# A two-helix minibinder against the UPF0102 protein H0V09_08110

A tryptophan ends the chain of the target, the bacterial UPF0102 protein H0V09_08110. Together with a nearby helix and loop, it formed the site for a 67-residue minibinder. All structures and binding changes described here were predicted by computation, and none was measured.

Target sequence: MTPDGLCHGARELGNDGESAAALYLESRGFRIAARNLRIGRTEVDLVARKRGTLVFCEVKTRRSARLGLPELAVNARKQQRLLRAAAAYLARHPPAGEVRFDVISVVEDDRGHLRVRHIEGAFRPW

Starting binder: DIEEEFEALLNFLEYELKRRIKEYERARANGGGSEEVKEKFIRRIKSIIKQFAKAIKELLEELEEEQ

The two are predicted to dock like this:
């Protein structure tokens, strides 16, 4: 799948956004370890790995006509659910290096092009 | 299964704490015992404990909602 696929609504835009995020991470040397990983009541959009660093990514996709940056915050309840999901994942896939939580913003412009912004460590308060 | 979730959280907490302790030990070895290095380490440990406590509390709240 490519980022230039035709988009027809929120569900299809979300799929294209996740694919764009995955391609972006791969272009940066990450390997995608999992997509749409379901753990309990939580879904992790992407799990990626690079040289022992393990990254749990939240992908935020939107069609933007707004000025300024989109809301990229992950609220406290979602952060806790992602922390718990990561713990469950690590129980079966022991980490070897840093564990990080990122946000990847994918914004579709008026011509259907996807713009990717990667926020490393979006909620690693330590 | 709540026992498995608690165990997973405890294991992850231990992993994170151990990494920060090693990070602190390396920083001391390279830069000596600066007060700034110690204060950063303490803040980081406190933050990790706070984050995991919040996660555990959320898990308990979910248990309370179950019948």

Each round applied a set of swaps to the baseline, the best design up to that point.

## The terminal tryptophan and the hydrophobic face

Round 1 introduced D1S/Q51H/L63W, and the variant's predicted affinity was higher than the starting design's. On binder helix 2, Q51 had rested against target P125, whereas the histidine ring also reached the terminal W126, as binder F52 now did. Binder E58 gained a salt bridge to target R84. Positions 1 and 63 made no lasting contact, so better packing around the tryptophan was a plausible, though unisolated, cause. All three swaps entered the baseline.

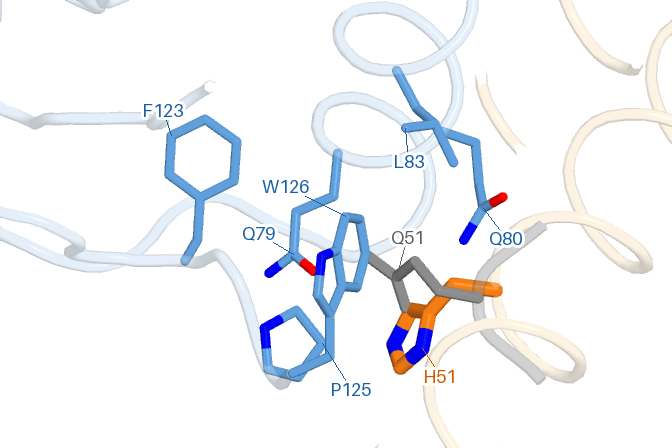
Q51H near target P125 and W126, with the old side chain gray, the new one orange and target residues blue. The close-ups each come from a single predicted structure, whose polar contacts are dashed; some don't hold up in repeat predictions, and the text doesn't count them.

For F12V/E62H in round 2, the computed verdict was greatly reduced binding. No reliable complex emerged. On binder helix 1, F12 had covered the target's hydrophobic face (L83, A86, A87, L90, V99 and F101), while binder E62 had paired with target R84. Valine may have been too short, and histidine lacked the negative charge.

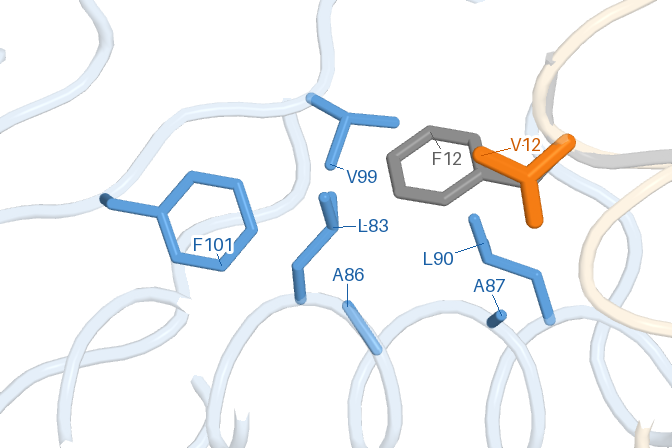
F12V, laid onto the earlier design's pose, beside target L83, A87, L90 and V99.

With E16L/E23W/F52W in round 3, the binder was predicted to grip about as well as the baseline, which was retained. Binder L16 still lay against target W126, but without the glutamate's hydrogen bond to it or salt bridge to target R124. Binder W52 touched only target L83, and W23 made no stable contact. Salt bridges to target E98 also disappeared, suggesting that these polar links were dispensable or offset by new contacts with W126.

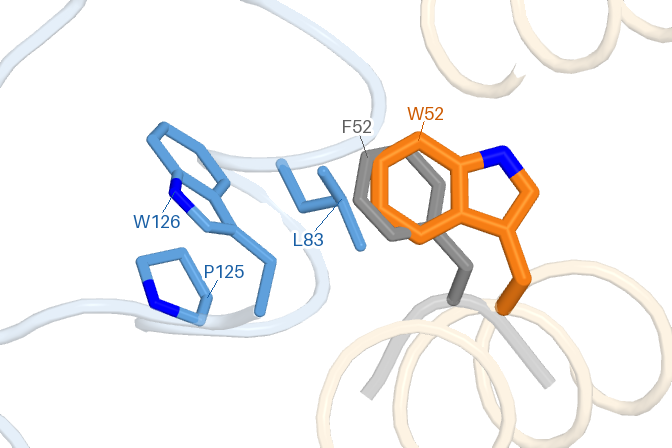
F52W with target L83, P125 and W126.

## The loop and the flanks of the hydrophobic face

Round 4 tested Y15F/R44A/E62Q, whose affinity appeared lower in the model. Binder F15 remained against target P95 but lacked the hydroxyl that had bonded to the backbone of target G97. Binder A44 gave up the arginine's packing and hydrogen bond with target W126, and Q62 offered target R84 a hydrogen bond in place of a salt bridge. Any of these losses could have mattered.

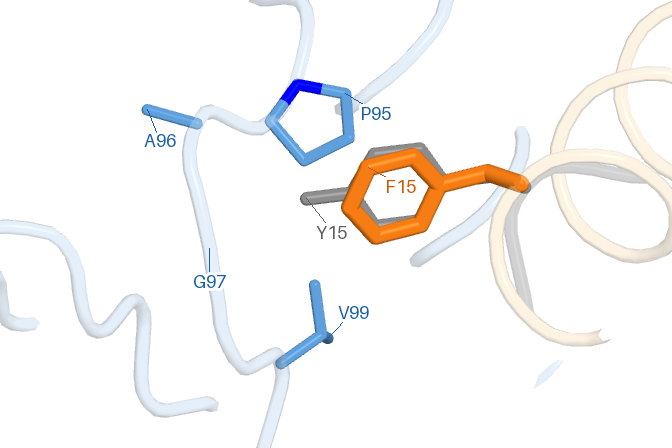
Y15F beside target P95, A96, G97 and V99.

The prediction for L9P/Y15E/A55L in round 5 was much weaker binding. Binder P9 kept the leucine's contact with target A87 but lost R84, and proline, lacking an amide hydrogen, may have strained helix 1. Binder E15 left the target loop altogether, while L55 met the same target residues as alanine had, L83 and R84.

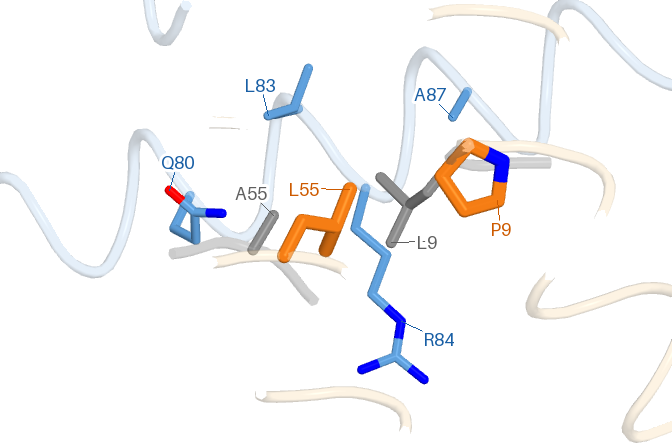
A55L and L9P with target Q80, L83, R84 and A87.

Carrying E16F/R19M/N30A in round 6, the binder was expected to grip far less well. Binder F16 settled against target P125, abandoning the glutamate's links to R124 and W126, and binder R44 lost its hydrogen bond to W126. Binder M19 stayed on target G97 and E98 without a salt bridge, while position 30 lay outside the interface. Since leucine had been tolerated at 16, the bulky ring was a likelier problem than the missing charge.

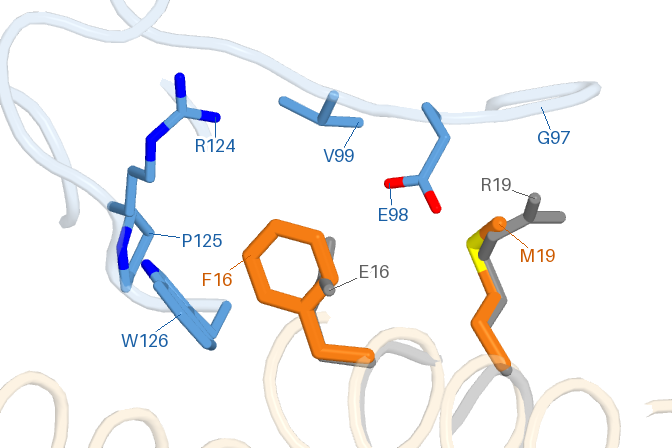
E16F and R19M among target G97, E98, R124, P125 and W126.

In round 7, A8S/E66D left the predicted affinity about the same, and the baseline stood. Serine, little larger than alanine, still fitted against target A87. Near the binder's end, D66 turned a glancing contact with target R41 into a salt bridge, while binder E16 lost its bridge to target R124.

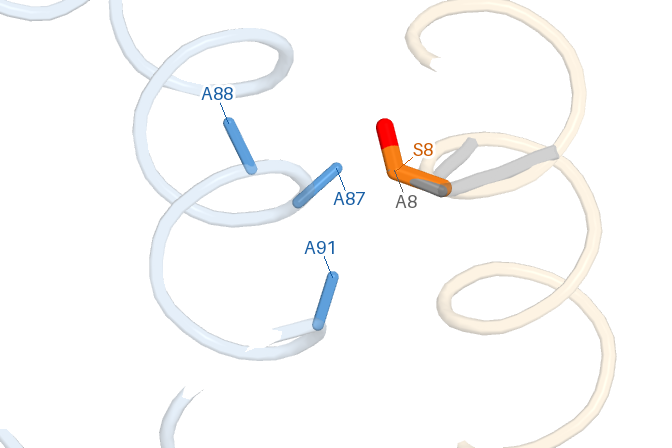
A8S facing target A87, A88 and A91.

The computed outcome of Y15Q/H51F/L59N in round 8 was a large loss of binding. Binder F51 spread beyond target P125 and W126 to Q79, Q80, L83 and F123. However, binder Q15 lost hold of the target loop, and N59 replaced packing against target R84 with a hydrogen bond. Broader contact at 51 apparently could not rescue the combination.

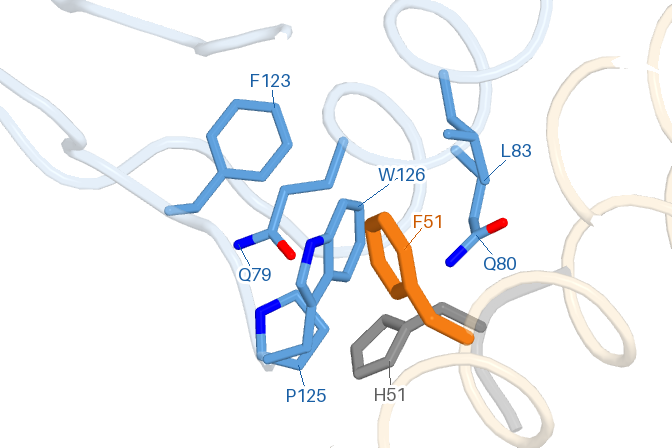
H51F among target Q79, Q80, L83, F123, P125 and W126.

With L9Y/F12Y/Y15E in round 9, the modelled grip was far poorer. No dependable binding arrangement was found. The tyrosines may have crowded the target surface around A87 or buried unpartnered hydroxyls, while glutamate removed the ring that had rested on target P95.

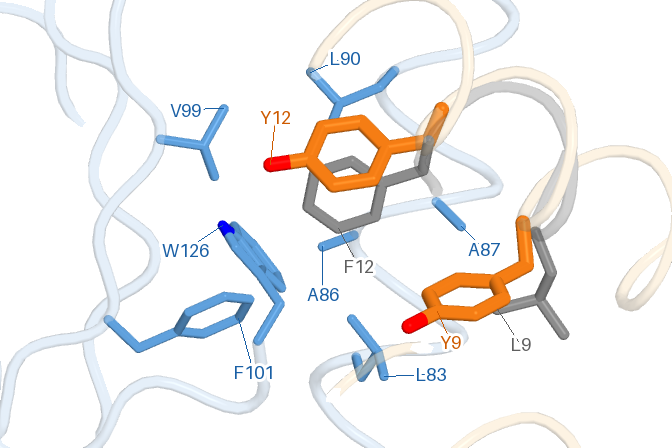
F12Y and L9Y with target L83, A87, L90, V99 and W126.

## The centre of the interface and its rim

Round 10 brought F12L/E62D, and predicted affinity rose above the baseline's. Binder L12 covered less of the hydrophobic face than phenylalanine, keeping target A87 and L90, but it reached W126. The shorter D62 preserved the salt bridge to target R84. Binder S47 gained a hydrogen bond to the backbone of target W126, and binder H51 gained one to target Q80 while leaving P125. Leucine may have let the helices seat better, though its effect was not isolated. Both swaps joined the baseline.

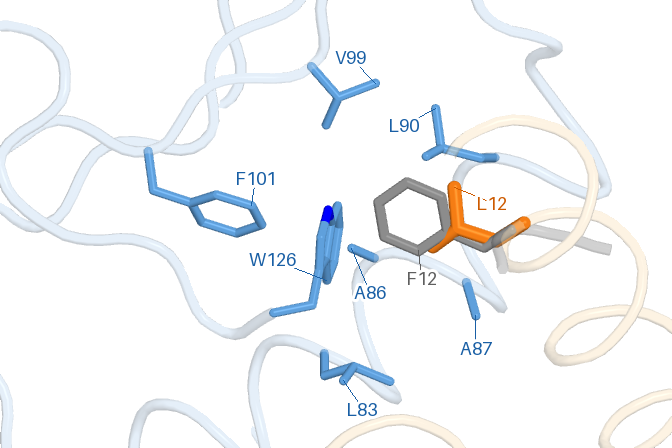
F12L with target L83, A87, L90, V99 and W126.

For I48V/F52I in round 11, the model's verdict was reduced binding. Binder V48 only grazed target W126, and I52 lost W126 and scarcely reached target L83. Binder L12 also slipped off target L90. The smaller side chains probably left the centre underfilled.

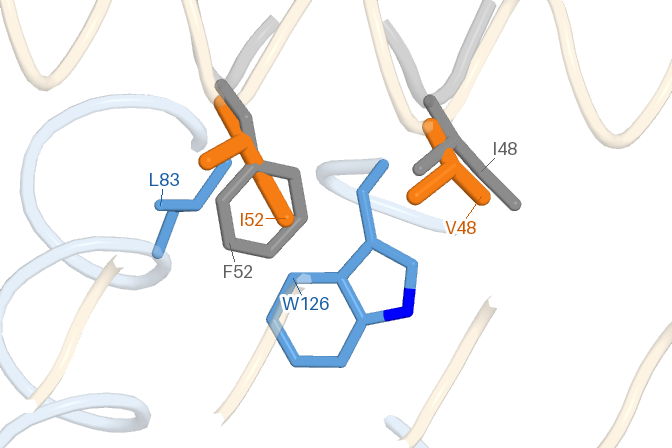
F52I and I48V with target L83 and W126.

With R19M/K54A in round 12, the predicted grip was about unchanged, and neither swap was kept. Binder M19 lay along target G97 and E98 as arginine had, without the salt bridge, and A54 gave up most of the lysine's contact with target Q80. Neither charge seemed essential, which also made R19M an unlikely sole cause of the loss in round 6.

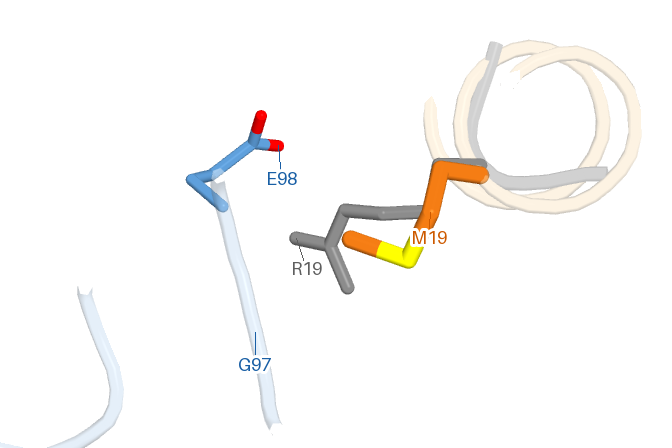
R19M beside target G97 and E98.

## The target's arginines and the helix around R84

In round 13, E5M/R44F had a lower computed affinity than the baseline. Binder M5 lay against target R84 but could not replace the glutamate's salt bridge. Binder F44 kept contact with target R124 and removed a close pairing of positive charges, yet lost the hydrogen bond to the backbone of target W126. The lost polar bonds may have outweighed any relief from repulsion.

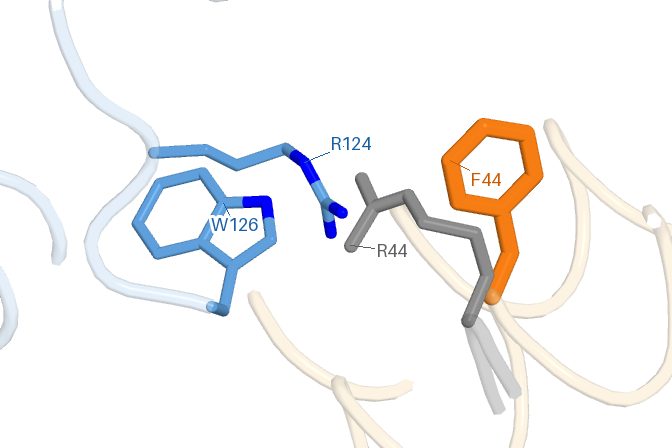
R44F with target R124 and W126.

The predicted result of E5D/D62Y in round 14 was sharply reduced binding. Both residues lost their salt bridges to target R84: binder D5 made no lasting contact, and Y62 merely brushed target R41. Aspartate, adequate at 62, was apparently too short at 5.

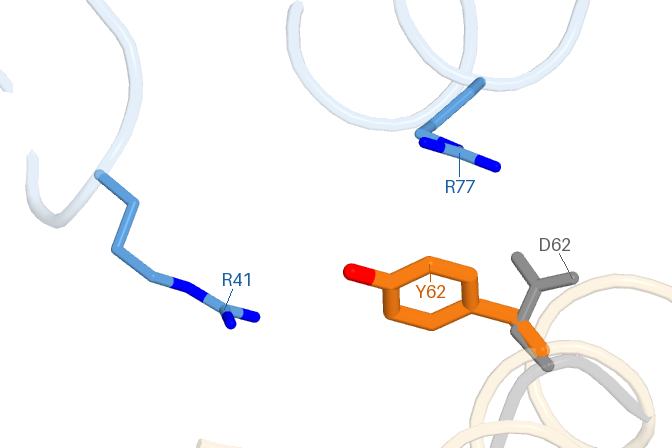
D62Y near target R41 and R77, with the old binder laid onto the new pose.

Given A8P/G33D/F52I in round 15, the binder was modelled to grip less well. Binder P8 extended from target A87 to A88 and A91, although proline suits a helix poorly. D33, in the binder's loop, stayed clear of the target. As in round 11, binder I52 lost target W126 and most of its contact with L83, again suggesting a need for bulk there.

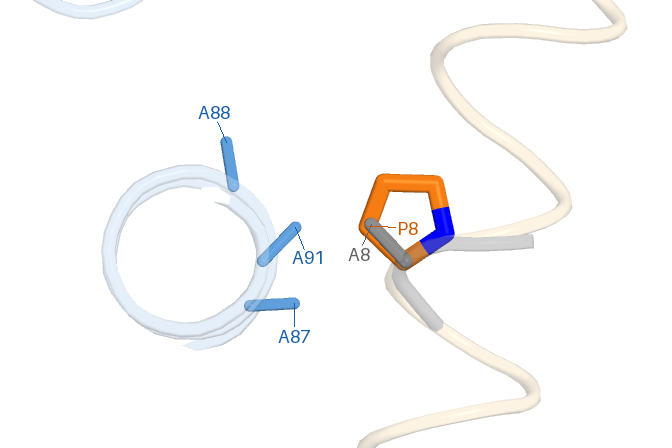
A8P facing target A87, A88 and A91.

Round 16 tested L12F/E58K, for which the expected affinity was lower. Binder F12 regained target L83, A86 and V99, but both it and binder F52 lost target W126. Binder K58 only skimmed target Q80 and R84, as glutamate had, while placing a positive charge near the arginine. The result fitted a preference for leucine at 12, though repulsion could also have explained it.

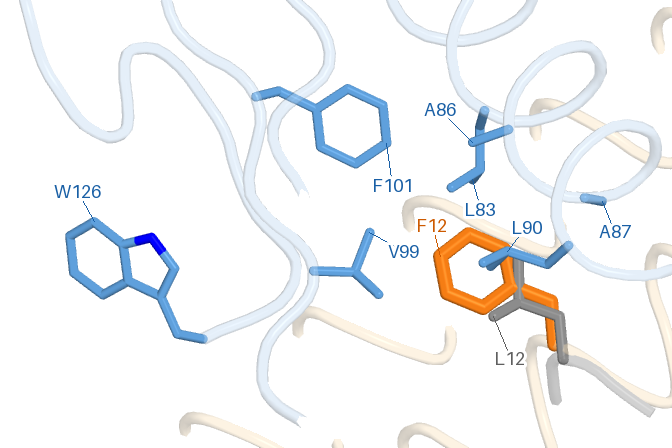
L12F with target L83, A86, A87, L90, V99 and W126.

For E5L/L9F/F52W in round 17, the computed verdict was far weaker binding. The complex could not be modelled with confidence. Binder L5 removed an acidic partner of target R84, and F9 added bulk where leucine had met target R84 and A87. Since W52 had been tolerated in round 3, on an earlier baseline, the helix 1 swaps were the stronger suspects.

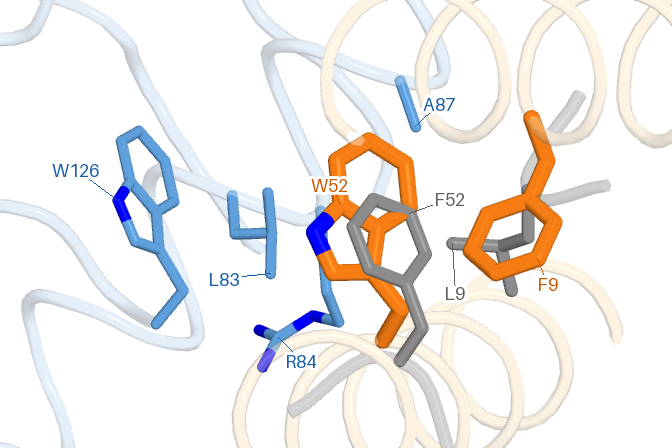
L9F and F52W with target L83, R84, A87 and W126.

With E5Y/K54S/E58G in round 18, the predicted grip was much worse. Binder Y5 left target R84 for I39, A88 and the backbone of G40. Binder S54 and G58 made backbone hydrogen bonds to target Q80 and R84, respectively, but binder H51 lost its bond to Q80. The missing salt bridge and a helix loosened by glycine were both plausible causes.

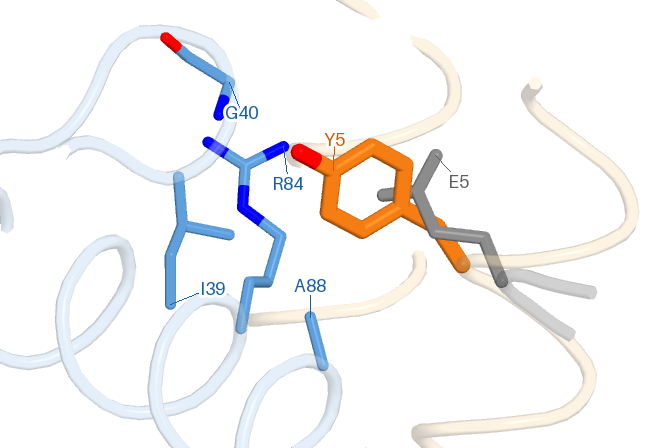
E5Y with target I39, G40, R84 and A88.

## The binding site as a whole

The best design came from round 10 and carried D1S/F12L/Q51H/E62D/L63W. Its interface was modelled with confidence, and its predicted binding was far better than the starting design's.

Final binder: SIEEEFEALLNLLEYELKRRIKEYERARANGGGSEEVKEKFIRRIKSIIKHFAKAIKELLEDWEEEQ

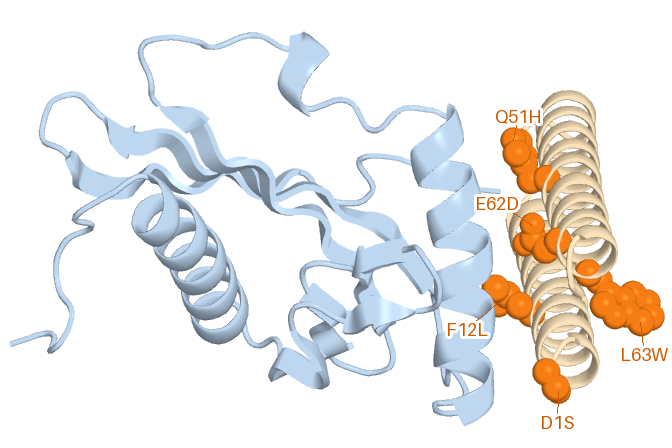
The final complex, with the target pale blue, the binder pale orange and side chains that differ from the start as orange spheres.

Because swaps were always combined, the preferences at single positions remained inferences. The predictions favored enclosing target W126 with binder L12, I48, H51 and F52, supported by hydrogen bonds from binder E16, R44 and S47. On the target helix, they favored a small binder residue at 8 and leucine at 9 against A87, with an aromatic ring at 52 against L83. Target R84 was best served by acids that could reach it, glutamate at binder position 5 and aspartate or glutamate at 62. The target loop at P95 and G97 suited the ring and hydroxyl of binder Y15, whereas the binder's charges at 19 and 54 appeared optional.

The predictions argued against prolines in helix 1, aromatic residues at binder positions 9 and 16, valine or tyrosine at 12, smaller side chains at 48 and 52, and added contacts that came at the expense of target W126 or R84.